Researcher: How does an antibody grip a site that mixes acidic and basic side chains with exposed backbone and small hydrophobic patches? That is the problem posed by this peptidase S26 domain-containing protein from Pentapetalae.

The target sequence is: MQVLGPSMLPTLNITGDVVLVEHLSHRIGKLGSGDLVLVRSPLDPNRTLTKRIVAMEGDRVTLSLDPTRSFSSRSLVVPKGHVWIQGDNLYVSRDSRHFGPLPYGLIEGKVFMRVWPPNSFGLLG

The starting antibody Fv is: VH: EVQLQQSGADLVKPGASVKLSCTASGFTDNHPDIHWVKQRPEQGLEWIGRILIQYIVTKYDPKFQGKATITTDTSSNTAYLQLSSLTSEDTAVYYCASTKKMSQRYFAYWGQGTSVTVSS VL: DIQMTQSPASLSASVGETVTITCRASGNIDDDLAWYQQKQGKSPQLLVYSASNLADGVPSRFSGSGSGTQYSLKINSLQPEDFGSYYCQHNYGSTTTFGGGTKLEIK

A model of the two together, with the target as the first chain:
Amino acid sequence: MQVLGPSMLPTLNITGDVVLVEHLSHRIGKLGSGDLVLVRSPLDPNRTLTKRIVAMEGDRVTLSLDPTRSFSSRSLVVPKGHVWIQGDNLYVSRDSRHFGPLPYGLIEGKVFMRVWPPNSFGLLG
Amino acid sequence: EVQLQQSGADLVKPGASVKLSCTASGFTDNHPDIHWVKQRPEQGLEWIGRILIQYIVTKYDPKFQGKATITTDTSSNTAYLQLSSLTSEDTAVYYCASTKKMSQRYFAYWGQGTSVTVSS
Amino acid sequence: DIQMTQSPASLSASVGETVTITCRASGNIDDDLAWYQQKQGKSPQLLVYSASNLADGVPSRFSGSGSGTQYSLKINSLQPEDFGSYYCQHNYGSTTTFGGGTKLEIK
Repeated sequence: MQVLGPSMLPTLNITGDVVLVEHLSHRIGKLGSGDLVLVRSPLDPNRTLTKRIVAMEGDRVTLSLDPTRSFSSRSLVVPKGHVWIQGDNLYVSRDSRHFGPLPYGLIEGKVFMRVWPPNSFGLLG
Repeated sequence: EVQLQQSGADLVKPGASVKLSCTASGFTDNHPDIHWVKQRPEQGLEWIGRILIQYIVTKYDPKFQGKATITTDTSSNTAYLQLSSLTSEDTAVYYCASTKKMSQRYFAYWGQGTSVTVSS
Repeated sequence: DIQMTQSPASLSASVGETVTITCRASGNIDDDLAWYQQKQGKSPQLLVYSASNLADGVPSRFSGSGSGTQYSLKINSLQPEDFGSYYCQHNYGSTTTFGGGTKLEIK
């Protein structure tokens, strides 16, 4: 599978990365914080996204209301049956910061290895 | 090289609070996940909780809910552990620990430990 | 949550002996298990990750094995520097669990 876009920088290049996706871990509940996942976009059902799970159900996520102010924040607990996903690029990613917690049912697989380009071959995550 | 540097030892009175720090350096390509681990004298390791500094995501062992508060200063890659309403049961060495990468499930890096003594 | 049961709690052995420490999980952990060594007055240090992989710089006399719910750390031909405490560890989702520890003392 080819991965496109800046949202996983620097982990994945904007173009040229080919990755392996396995479809077992999300079905048997073996996903955790730090895992790279392929998800169906809740905003555009014709799109898939590659994002990182950063919080599981029951985790507390703290959101900065103004990233330039250290005390301007709020928090939420990830609801049951959901995960919190984010791109590795802090500035250019449409993820749970925009659409909230993601239902498990929209997770389509776990991205676990980069197989192209050869100089970047290896396990991901 | 990767290092986790912890704040110095503390002697505190029962009922007070203490705030410990753990500063990560050498993480050039990722942001550290900082875990806090308690070890009472001659006892084992107890996981308190962790923070994903980049995302400000926390999780606590239920045993430490209400006792421990983990916060961060993301600009300095520093995690803090605040312990409230201290009792003699809180006398321990507190370690911070981190994985090499966020998705890894084992602690490659450990701080030197901070001794907290709660004197009655 | 997964419970980790480590045995024995303490163990006496002589230099040159071979010892085995075990760790049992309350459910299948799919080799997501690490072993740590802690020498007296020092921080823990990673020995084995993913059940059987030696961390960098760890002598080959250490080996990890196991699968499913049962895991072991074997130390062949004990050296004086091997005495101390050993802990298994599992990380599940966003939580971490340690075994109760094994204190390895010189006989």

Modeller: All structures and effects on binding here are computed predictions, not measurements. Numbering runs sequentially along each chain.

Researcher: The first step is light-chain N28I and D30A. What happens?

Modeller: Both original residues contact target Lys30, Asn28 through a backbone hydrogen bond and Asp30 through a salt bridge. The predicted effect is neutral, so the start remains the current lead. Ile28 makes no steady contact, but Ala30 rests against target Lys30 and forms a backbone hydrogen bond, perhaps offsetting the lost bridge.

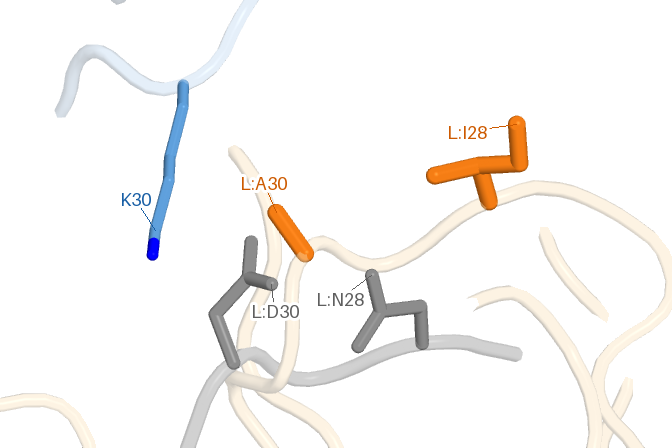
Light-chain N28I and D30A beside target Lys30, with old side chains gray, new ones orange and target residues blue. Throughout, dashed lines are the polar contacts of just the one model drawn; the text goes by what most predictions agree on, which may be fewer bonds.

Researcher: What about heavy-chain V57I and S103H?

Modeller: Val57 sits against target Ala55, Asp59 and Val61, while Ser103 contacts target Gly34 and Gly125. The predicted effect is strongly negative, with no reliable binding pose. Both replacements are larger, so crowding is plausible.

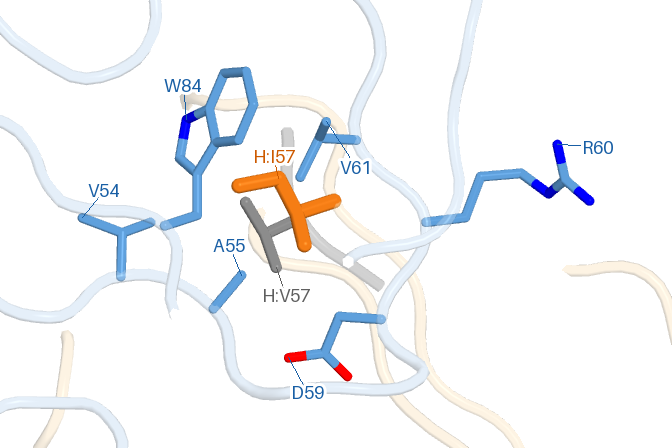
Heavy-chain V57I with target Ala55, Asp59 and Val61.

Researcher: And heavy-chain H31R with L52I?

Modeller: His31 has no steady contact, and Leu52 lies against target Val54. Here the predicted effect is positive, and both mutations enter the current lead. Ile52 only grazes target Ser33 and Val54, while Arg31 approaches the like-charged target Arg52. These contacts do not explain the gain.

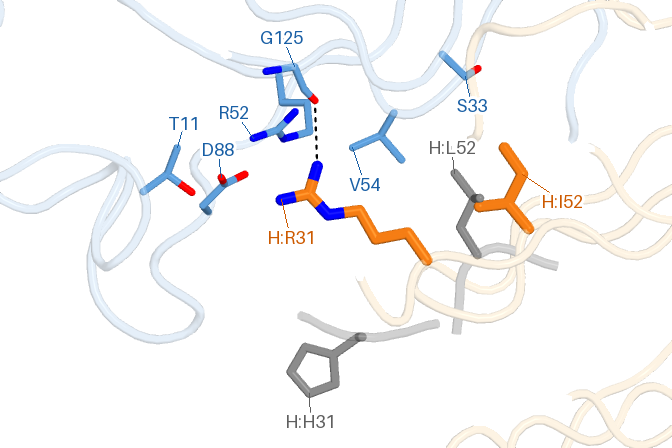
Heavy-chain H31R and L52I with target Ser33, Arg52 and Val54.

Researcher: How do heavy-chain Y55D and R105F fare with light-chain S94T?

Modeller: Tyr55 covers target Val54, Arg105 brushes target Leu31, and Ser94 hydrogen-bonds to target Asp59. This step has a large negative predicted effect, leaving the pose uncertain. A carboxylate beside hydrophobic valine may be costly, though no mutation is isolated.

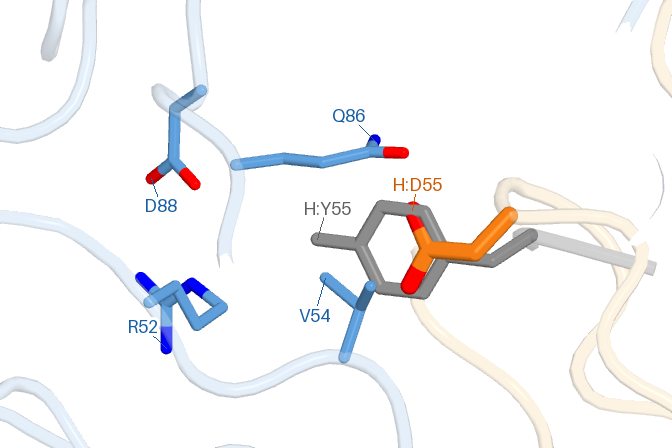
Heavy-chain Y55D with target Val54 and Gln86.

Researcher: What follows from heavy-chain K59E, M102L and S103Y?

Modeller: Lys59 bonds to the backbone of target Gly58 and touches target Asp59. Met102 lies over target Ser33 and Gly34, and Ser103 skims target Ser33 and Asp35. The prediction is sharply negative, with no dependable placement. Glutamate might repel target Asp59, and tyrosine might crowd the loop.

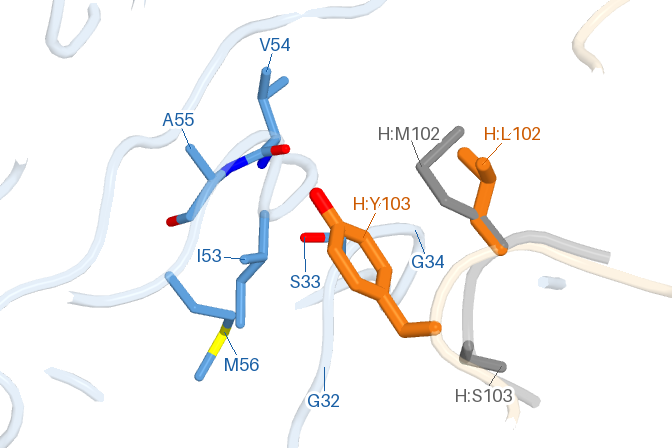
Heavy-chain M102L and S103Y, overlaid on the earlier pose, with target Ser33 and Gly34.

Researcher: Suppose heavy-chain I52D and V57L come with light-chain S94G?

Modeller: Ile52 lightly touches target Ser33 and Val54, Val57 meets target Ala55 and Asp59, and Ser94 bonds to that aspartate. The predicted effect is heavily negative, and no trustworthy pose emerges. Possible causes include burying a charge and losing serine's hydroxyl.

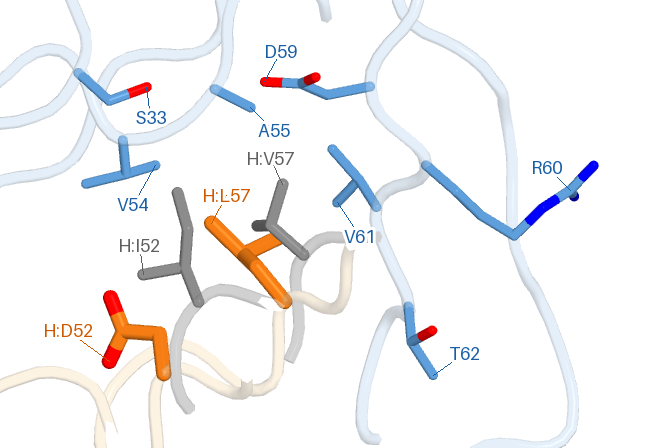
Heavy-chain I52D and V57L with target Val54, Ala55 and Asp59.

Researcher: What of heavy-chain R31Y, R50F and Y55F?

Modeller: Arg31 is near target Arg52, Arg50 forms a salt bridge with target Asp59, and Tyr55 covers target Val54. The predicted effect is negative. Tyr31 hydrogen-bonds to target Arg52 and Asp88, and Phe55 meets target Val54 and Leu90, but Phe50 scarcely reaches target Asp59. The lost bridge may outweigh the added contacts.

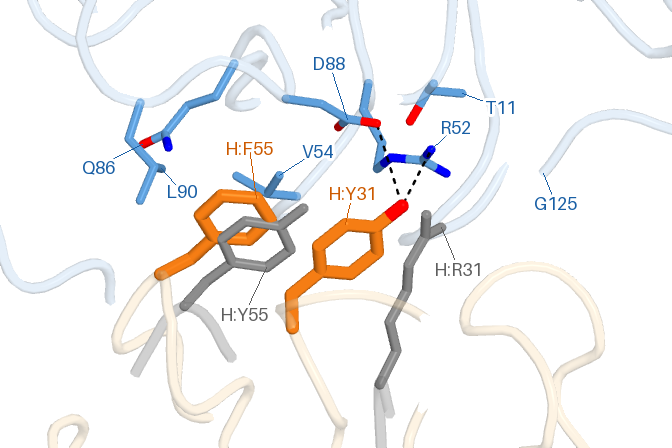
Heavy-chain R31Y and Y55F with target Arg52, Val54, Asp88 and Leu90.

Researcher: And heavy-chain V57L and S103F with light-chain S94G?

Modeller: Val57 contacts target Ala55 and Asp59, Ser103 grazes target Ser33 and Asp35, and Ser94 bonds to target Asp59. A strongly negative effect is predicted, without a credible pose. The bulkier heavy-chain residues may not fit.

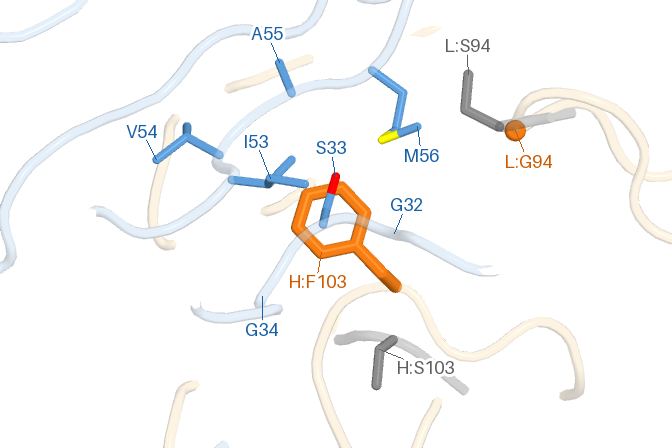
Heavy-chain S103F and light-chain S94G, overlaid on the earlier pose, with target Ser33, Gly34 and Met56.

Researcher: What do heavy-chain R31M and R50V do?

Modeller: They replace the arginines near target Arg52 and Asp59, respectively. The predicted effect is very negative, and the pose is unresolved. Losing the Arg50 salt bridge is again a reasonable suspect.

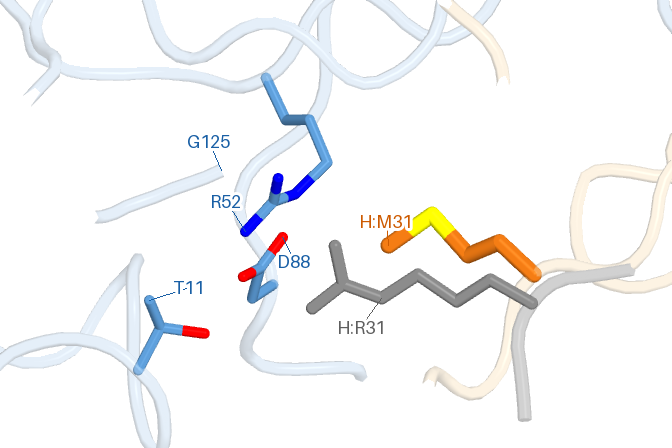
Heavy-chain R31M, overlaid on the earlier pose, with target Arg52 and Asp88.

Researcher: How about heavy-chain K59Q, S103T and R105G?

Modeller: Lys59 contacts target Gly58 and Asp59, Ser103 skims target Ser33 and Asp35, and Arg105 brushes target Leu31. The prediction comes out strongly negative. Gln59 hydrogen-bonds to both of lysine's partners and Thr103 meets target Gly34 and Asp35, but Gly105 has no steady contact, and light-chain Ser94 loses its bond. Glycine may loosen the heavy-chain loop.

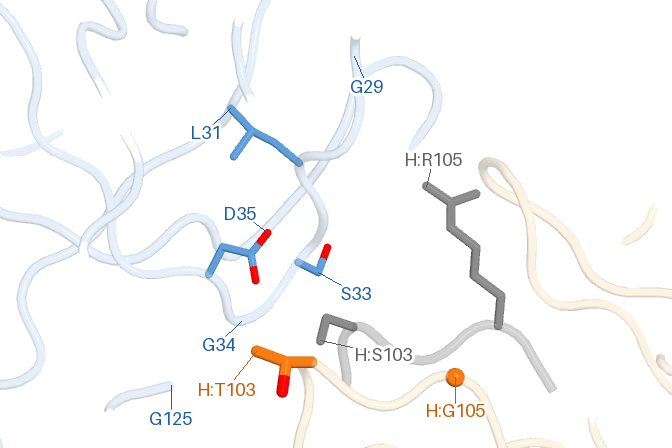
Heavy-chain S103T and R105G with target Leu31, Gly34 and Asp35.

Researcher: What happens with heavy-chain V57D and M102S?

Modeller: Val57 rests on target Ala55 and Asp59, and Met102 on target Ser33 and Gly34. The predicted effect is large and negative, with no settled pose. Both mutations remove nonpolar surface, and the new aspartate could repel target Asp59.

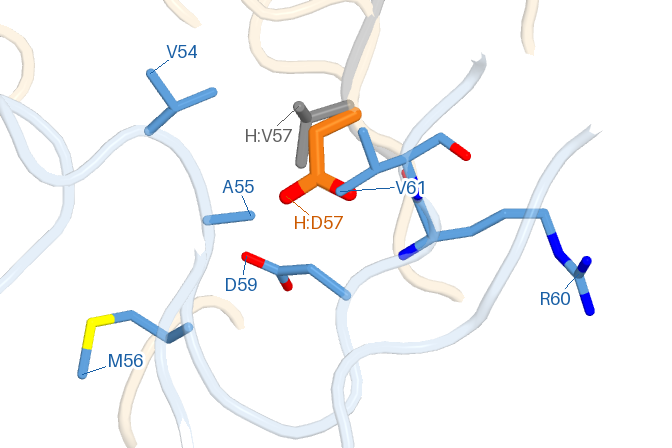
Heavy-chain V57D, overlaid on the earlier pose, with target Ala55 and Asp59.

Researcher: And heavy-chain V57H with K59L?

Modeller: Val57 touches target Ala55 and Asp59, while Lys59 bonds to the backbone of target Gly58. Their predicted effect is severely negative, and the placement is unreliable. Histidine may fit poorly, and leucine's side chain cannot donate lysine's hydrogen bond.

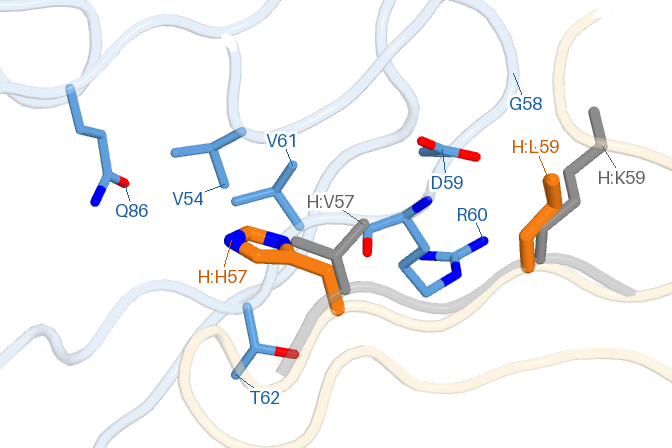
Heavy-chain V57H and K59L, overlaid on the earlier pose, with target Gly58, Asp59 and Val61.

Researcher: What comes of heavy-chain R31N and I52L?

Modeller: Arg31 neighbors target Arg52, and Ile52 grazes target Ser33 and Val54. A negative effect is predicted. Leu52 keeps those faint contacts, while Asn31 has no steady partner. That hints that the arginine matters, without isolating it.

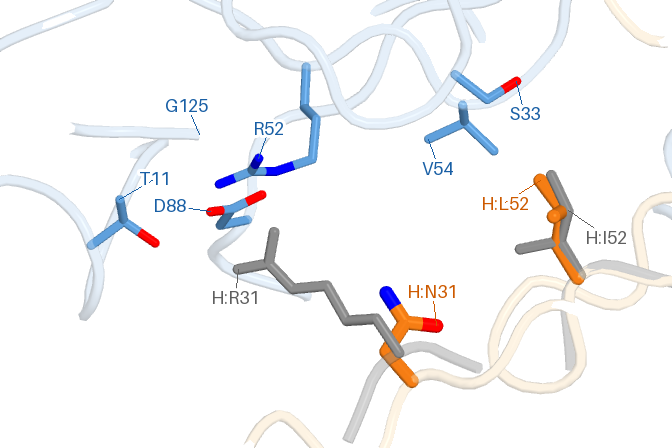
Heavy-chain R31N and I52L with target Ser33, Arg52 and Val54.

Researcher: How does heavy-chain Q104D with light-chain G93L turn out?

Modeller: Neither original residue steadily touches the target. The predicted effect is positive, and the current lead takes both. Asp104 still makes no steady contact, but Leu93 reaches target Ile28 and Glu57. Hydrogen bonds involving backbone also appear between heavy-chain Arg105 and target Leu31, and between light-chain Asp30 and target Lys30. Leucine may fill vacant space, though aspartate could help indirectly.

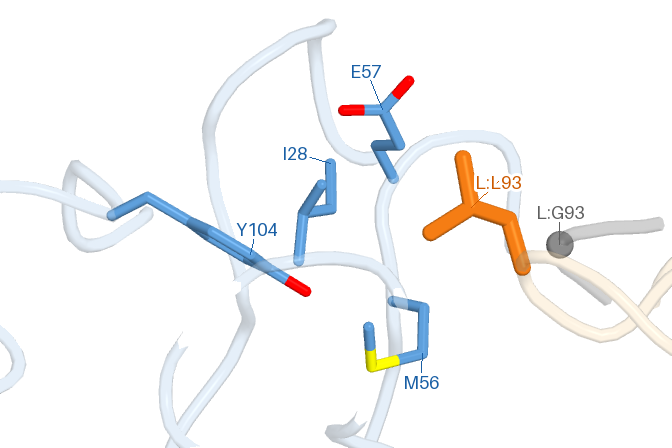
Light-chain G93L with target Ile28 and Glu57.

Researcher: What about heavy-chain D33T with light-chain D30Y and S94N?

Modeller: Asp33 has no steady partner, Asp30 lies against target Lys30 with a backbone hydrogen bond, and Ser94 bonds to target Asp59. The prediction is positive, so all three carry forward. Tyr30 keeps the Lys30 contacts and adds target Ile28, while Asn94 keeps the Asp59 bond and adds target Met56. Thr33 stays out of contact, and heavy-chain Arg31 gains a salt bridge to target Asp88. Extending the packing while preserving hydrogen bonds may explain the gain.

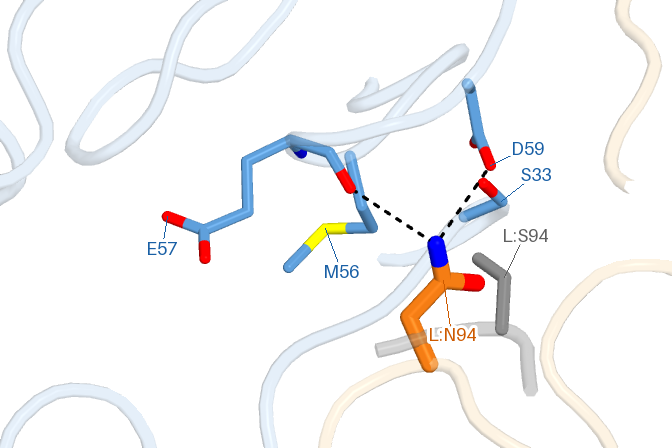
Light-chain S94N with target Met56 and Asp59.

Researcher: And heavy-chain T58Q with R105L?

Modeller: Thr58 pairs backbone to backbone with target Arg60. Arg105 now touches target Gly32, bonds to the backbone of target Ser33 and forms a salt bridge with target Asp35. The predicted effect is negative. Gln58 preserves the pairing, but Leu105 has no steady contact, and heavy-chain Arg31 loses its bridge. Removing Arg105 seems the likelier cause.

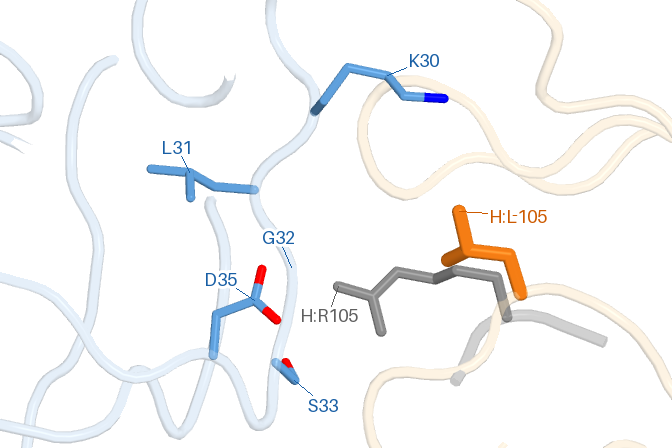
Heavy-chain R105L with target Gly32, Ser33 and Asp35.

Researcher: Which design is best overall?

Modeller: The one carrying heavy-chain H31R, D33T, L52I and Q104D with light-chain D30Y, G93L and S94N. Its predicted binding is far better than the start's, and its interface is modelled with confidence.

Its sequence is: VH: EVQLQQSGADLVKPGASVKLSCTASGFTDNRPTIHWVKQRPEQGLEWIGRIIIQYIVTKYDPKFQGKATITTDTSSNTAYLQLSSLTSEDTAVYYCASTKKMSDRYFAYWGQGTSVTVSS VL: DIQMTQSPASLSASVGETVTITCRASGNIYDDLAWYQQKQGKSPQLLVYSASNLADGVPSRFSGSGSGTQYSLKINSLQPEDFGSYYCQHNYLNTTTFGGGTKLEIK

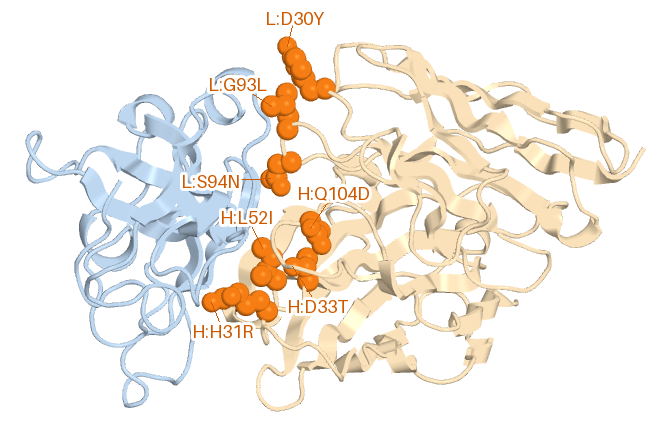
The final complex, with the target pale blue, the binder pale orange and side chains that differ from the start as orange spheres.

Researcher: What does this target want from a binder?

Modeller: The predictions favor heavy-chain arginines at 31, 50 and 105, facing target Asp88, Asp59 and Asp35. They also favor backbone pairing from heavy-chain Ile56 and Thr58 to target Thr62 and Arg60, supported by nonpolar packing from heavy-chain Tyr55, Val57 and Met102.

Light-chain Tyr30, Tyr92 and Leu93 supply large side chains along target Ile28 to Lys30, with light-chain Asp32 balancing that lysine. Light-chain position 94 suits a hydrogen-bond donor such as asparagine, facing target Asp59.

Because mutations come in groups, individual preferences remain inferences. Still, the predictions favor keeping heavy-chain Val57 and Lys59, and they disfavor bulky rings at heavy-chain 103, acids at heavy-chain 52, 55, 57 or 59, and removal of the three arginines.